# Antibody Fv variants against a bacterial plasmid stabilization protein

The target was a bacterial plasmid stabilization protein.

Target sequence: MEIFQTADFTKQLRKFPKDSLRLYMVQEKRFRENLRDPRLHMKKLQGLDGVYSFRVTRLYRVLFYFQSSDAVVFFAIGHRKDVYR

Starting Fv: VH: QITLKESGPTLVKPTQTLTLTCTVSGFSLTSNLVNWIRQPPGKALEWLGVIILYNFKFYNAAFMSRLTITKDNSKNQVVLTMNNMDPVDTATYYCARIDLDSDISDLDYWGQGTLVTVSS VL: DIQMTQSPSSLSASVGDRVTITCKASQDVSIEVAWYQQKPGKAPKLLIYDAHKRATGVPDRFSGSGYGTDFTFTISSLQPEDIATYFCQQRSNQYRTFGQGTKLEIK

All structures and binding outcomes described here were computed predictions, not measurements.

## CDR-H3 and the target's Gly47–Leu48 loop

Step 1, p.Leu100Trp in the binder's heavy chain (HC; each chain numbered sequentially), ranked far lower than the starting design, which remained the template. HC Leu100 had rested against target Gly47 and Leu48, whereas the variant could not be placed reliably. The indole was possibly too bulky for this loop.

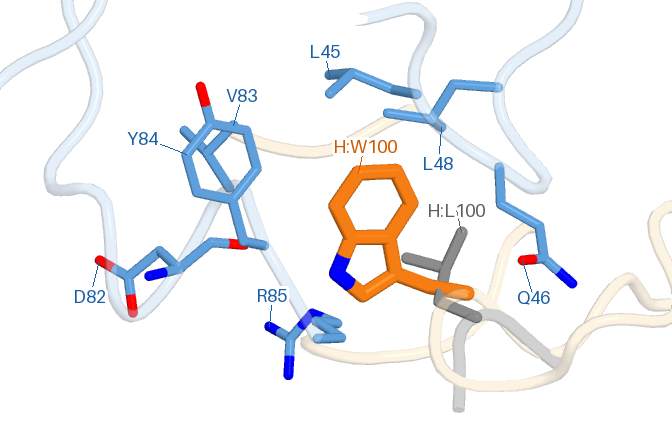
HC p.Leu100Trp overlaid on the template's pose near target Leu48, Val83 and Arg85, with the old side chain gray, the new one orange and target residues blue. Only one of the repeated predictions is pictured each time, with dashes for its possible hydrogen bonds; only those that persist from model to model count as bonds in the text.

In step 2, HC p.Ile98Val ranked far higher and became the template. Both side chains only grazed target Gly47, and light-chain (LC) Gln94 stopped packing against target Tyr65. These contacts did not explain so large a gain.

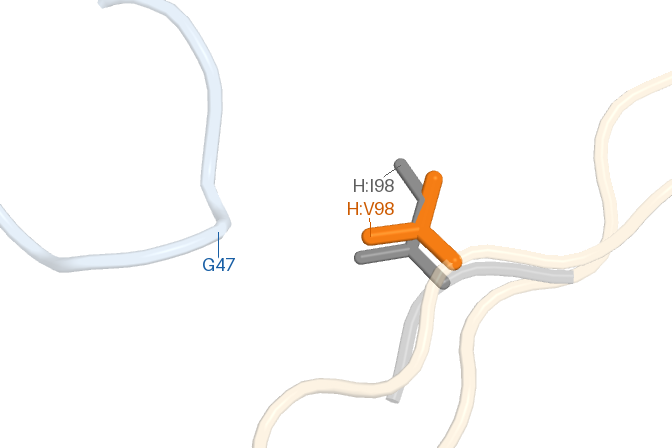
HC p.Ile98Val beside target Gly47.

## The heavy-chain loops and CDR-L3

Step 3 combined HC p.Phe56Trp with LC p.Arg96His and ranked far worse than the template. HC Phe56 had packed against target Tyr65 and Phe75, and LC Arg96 had formed a salt bridge with target Asp49. No dependable binding mode emerged for the variant. Either the larger ring or the loss of positive charge could have been responsible.

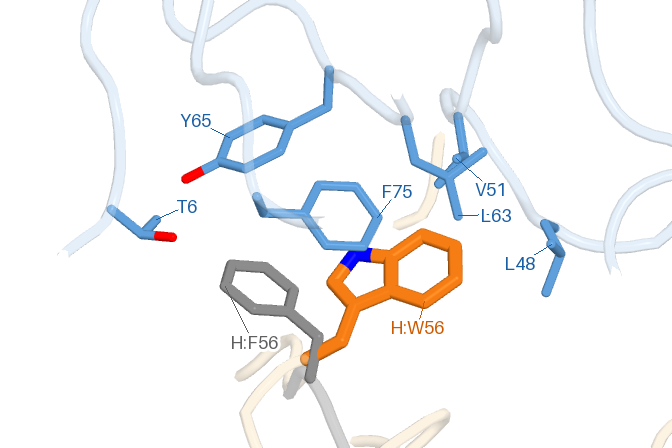
HC p.Phe56Trp superposed on the template's pose near target Tyr65 and Phe75.

HC p.Asp101Glu and LC p.Ser92Leu, paired in step 4, ranked far lower and were dropped. HC Asp101 had only brushed target Arg85, as LC Ser92 had target Lys44 and Gly50. The variant's placement was uncertain, and these marginal contacts implicated neither mutation clearly.

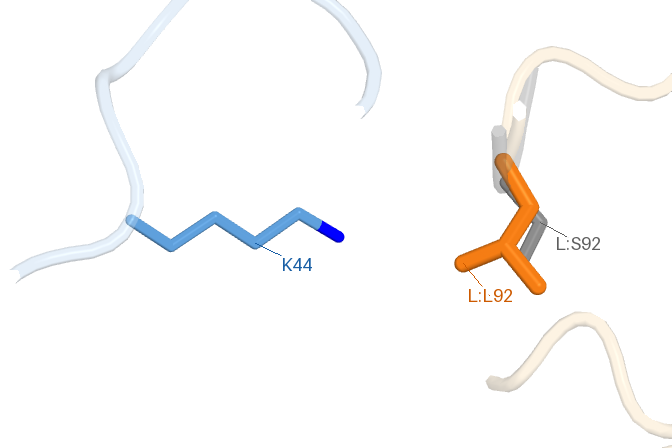
LC p.Ser92Leu overlaid on the template's pose beside target Lys44.

With LC p.Arg91Ile, step 5 ranked far worse, leaving the template unchanged. LC Arg91 had both packed against target Asp49 and formed a salt bridge with it; the variant gave no trustworthy pose. A short, nonpolar isoleucine was presumably a poor partner for the carboxylate.

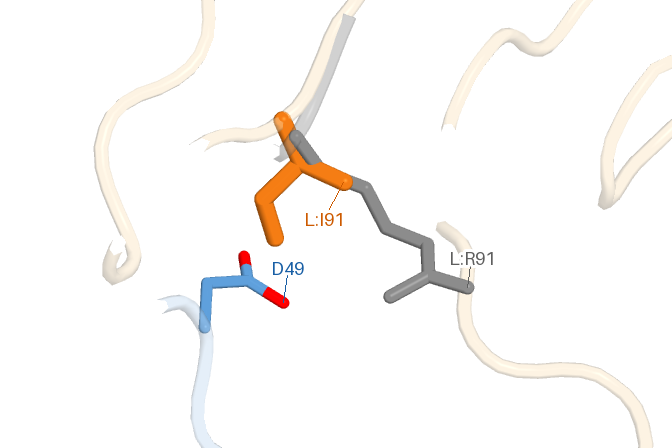
LC p.Arg91Ile superposed on the template's pose beside target Asp49.

## CDR-H1 and CDR-H3 near target Gln46 and Arg85

Step 6 introduced HC p.Leu33Val and HC p.Asp103Glu, ranked higher, and supplied the new template. HC Leu33 had packed against target Leu48, whereas valine only skimmed Gly47 and Leu48. At HC position 103, a faint contact with target Gln46 became a hydrogen bond from the binder's backbone. HC Val98 also settled onto target Gly47, while LC Arg91 lost its salt bridge to target Asp49. CDR-H3 may have seated more closely, but neither mutation could be credited alone.

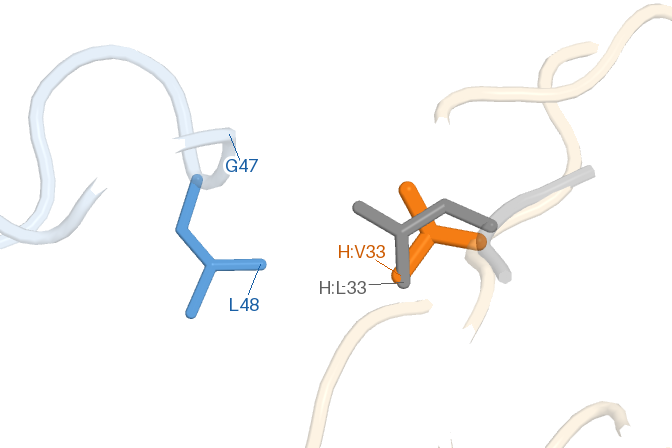
HC p.Leu33Val beside target Gly47 and Leu48.

HC p.Ser105His, in step 7, ranked about level with the template and was not retained. Histidine kept serine's hydrogen bond to the target Gly47 backbone but exchanged the one to Gln46 for packing on both residues. The LC Arg91 salt bridge returned, while HC Val98 lost its packing on target Gly47 and HC Glu103 its bond to target Gln46. Gains and losses plausibly cancelled.

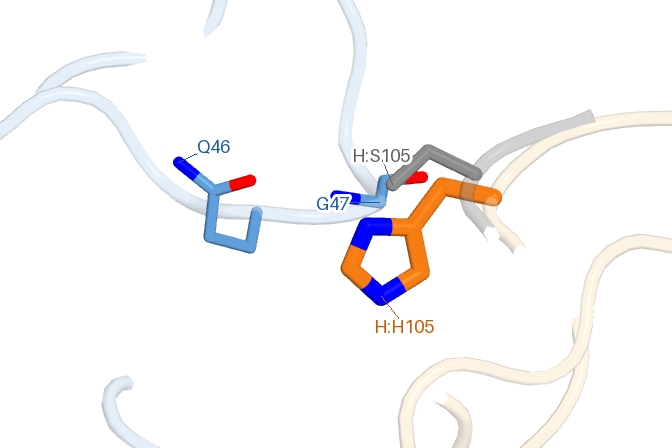
HC p.Ser105His with target Gln46 and Gly47.

Step 8, HC p.Ser31His, left the ranking essentially unchanged, and the template stood. Serine and histidine each made only glancing contact with target Arg85, suggesting a peripheral position. HC Leu100 lost packing against that arginine at no evident cost.

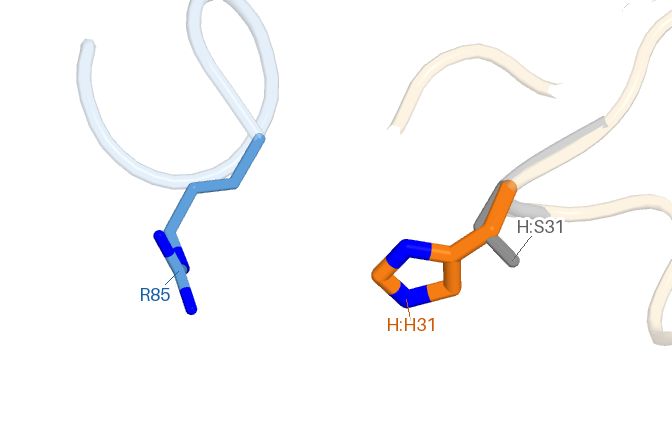
HC p.Ser31His near target Arg85.

## CDR-H2 and the target's strands

In step 9, HC p.Phe56Val ranked better and was carried forward. Valine packed against target Tyr65 and Phe75, as phenylalanine had, but its neighbours changed partners. HC Leu53 moved from target Leu48 to Tyr84 and Arg85, HC Tyr54 exchanged target Leu63 for Phe75, and HC Ile52 lost target Phe75. The smaller hydrophobic side chain may have let the loop lie more favorably across the strands.

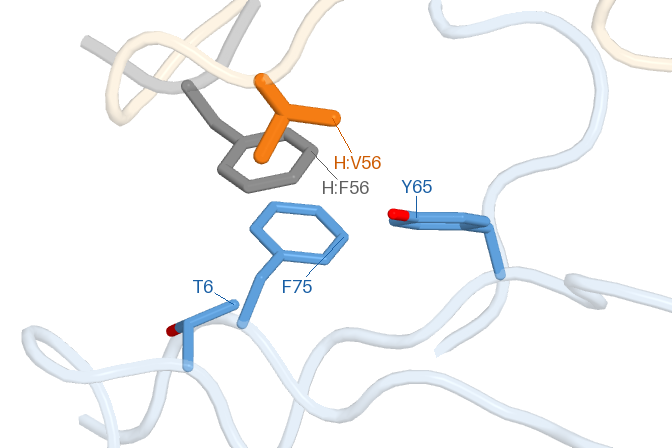
HC p.Phe56Val with target Thr6, Tyr65 and Phe75.

## CDR-L3 and target Phe66

LC p.Gln94Ser ranked lower in step 10 and was set aside. Glutamine had hydrogen-bonded to the backbone of target Phe66, a strand residue, whereas serine merely brushed target Asp49 and Gly50. Although polar, serine was probably too short to reach the strand.

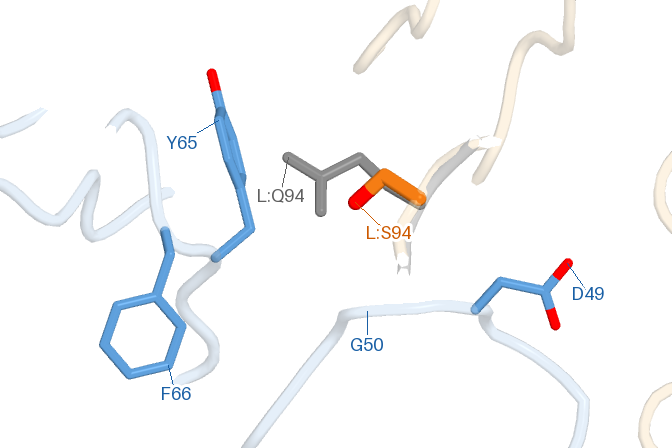
LC p.Gln94Ser near target Asp49, Gly50 and Phe66.

Step 11 made LC p.Gln94Met, which ranked far lower than the template. The bond to target Phe66 gave way to packing on target Leu48, Asp49 and Gly50 and a backbone-to-backbone hydrogen bond with Asp49. HC Val33 gained packing on target Leu48. LC Arg91 replaced LC Arg96 as the salt-bridge partner of target Asp49, LC Glu32 came close to that like-charged residue, and LC Ser92 lost its backbone hydrogen bond to target Lys44. The added packing apparently could not repay the disturbed polar network.

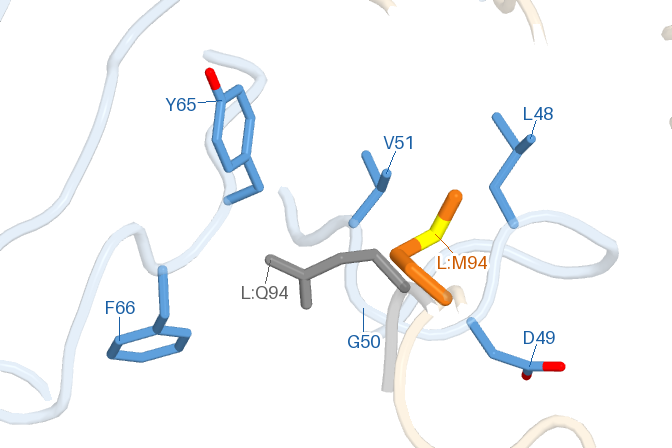
LC p.Gln94Met among target Leu48, Asp49, Gly50 and Phe66.

## CDR-H2 and neighbouring loops across the strands and C-terminus

HC p.Tyr54Ile, in step 12, ranked far worse and was not kept. Tyrosine had lain against target Phe75, Ala76 and Val83 and hydrogen-bonded to the Val83 backbone; isoleucine held no persistent contact. HC Leu53 traded target Tyr84 for Phase75, and HC Val56 lost target Tyr65. A new hydrogen bond from HC Asn55 to target Asp8 evidently did not compensate, and hydrophobicity alone seemed insufficient at this position.

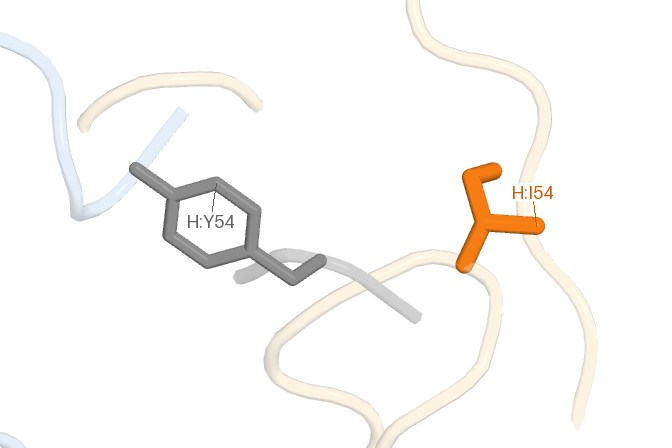
HC p.Tyr54Ile with the old binder laid onto the new pose and no target residue near enough to draw.

Step 13 joined HC p.Phe58Leu to LC p.Gln94His and ranked far below the template. Leucine kept phenylalanine's contact with target Tyr65 but lost Val51. Histidine lacked the bond to target Phe66 and only grazed Asp49 and Gly50. The effects could not be separated, although all three replacements of LC Gln94 had lost the same hydrogen bond.

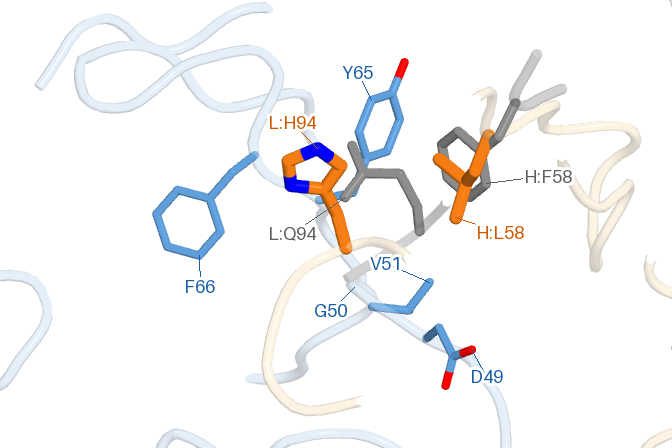
LC p.Gln94His and HC p.Phe58Leu with target Asp49, Val51, Tyr65 and Phe66.

Together, HC p.Leu53Met and HC p.Asp101Glu ranked on a par with the template in step 14 and were not adopted. Methionine retained target Arg85 and swapped Tyr84 for Leu48, perhaps an even trade. Neither acidic residue at HC position 101 engaged the target consistently. This tolerance pointed toward LC p.Ser92Leu as the problem in step 4, though the templates differed.

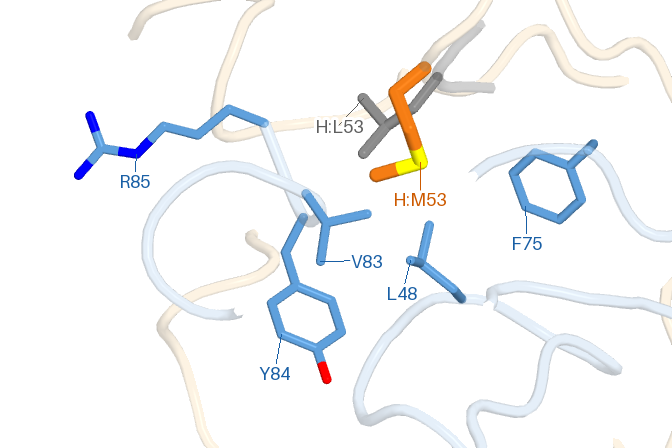
HC p.Leu53Met near target Leu48, Tyr84 and Arg85.

Step 15, HC p.Tyr54Gly, ranked lower than the template. Tyrosine's packing and its hydrogen bond to target Val83 were replaced by a slight touch on target Asp8, while HC Leu53 gained packing on target Leu48 and Phe75. The penalty was smaller than with isoleucine, possibly because a flexible glycine let its neighbour compensate more fully.

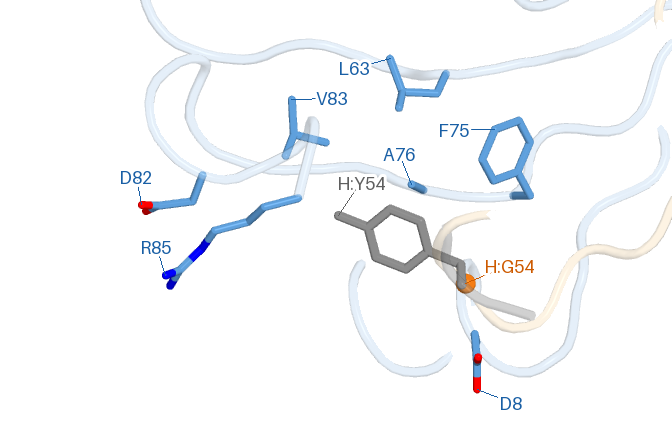
HC p.Tyr54Gly with target Asp8, Phe75, Ala76 and Val83.

## The whole interface

The best design was the template from step 9, carrying HC p.Leu33Val, p.Phe56Val, p.Ile98Val and p.Asp103Glu with an unchanged LC. It ranked far higher than the start, and its interface was predicted with confidence.

Final Fv: VH: QITLKESGPTLVKPTQTLTLTCTVSGFSLTSNVVNWIRQPPGKALEWLGVIILYNVKFYNAAFMSRLTITKDNSKNQVVLTMNNMDPVDTATYYCARVDLDSEISDLDYWGQGTLVTVSS VL: DIQMTQSPSSLSASVGDRVTITCKASQDVSIEVAWYQQKPGKAPKLLIYDAHKRATGVPDRFSGSGYGTDFTFTISSLQPEDIATYFCQQRSNQYRTFGQGTKLEIK

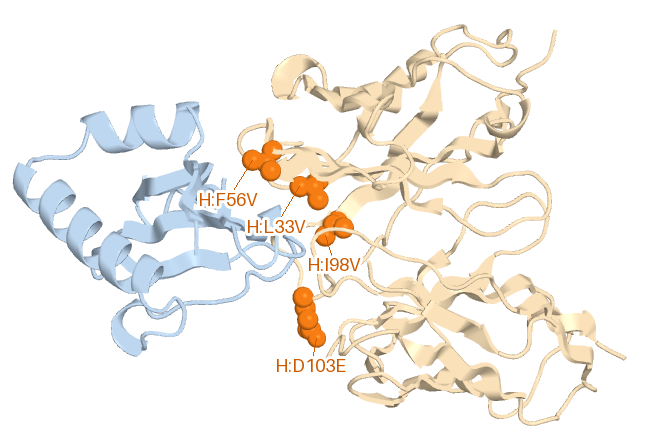
The final complex, with the target pale blue, the binder pale orange and side chains that differ from the start as orange spheres.

Over the target's strands, the predictions favored a hydrophobic CDR-H2: tyrosine at HC 54 to cover target Phe75 and Ala76 and bond to Val83, a compact valine at HC 56 and, less certainly, phenylalanine at HC 58 against target Val51 and Tyr65. Near target Gly47 and Leu48, they favored modest aliphatic side chains, namely valine at HC 98 and leucine at HC 100. HC Val33 and Glu103 were supported only as a pair, while HC 31, 53 and 105 tolerated the alternatives tried.

From the LC, the predictions favored polar partners: glutamine at 94 for the target Phe66 backbone, and arginine at 91, and probably 96, for target Asp49. LC Glu32, never varied, and the LC Ser92 backbone held target Lys44. The changes to avoid for predicted binding were tryptophan at HC 100, removal of the HC 54 tyrosine or LC 94 amide, and loss of positive charge near target Asp49. Extra bulk at HC 56 or LC 92 was also suspect, although neither was tested alone.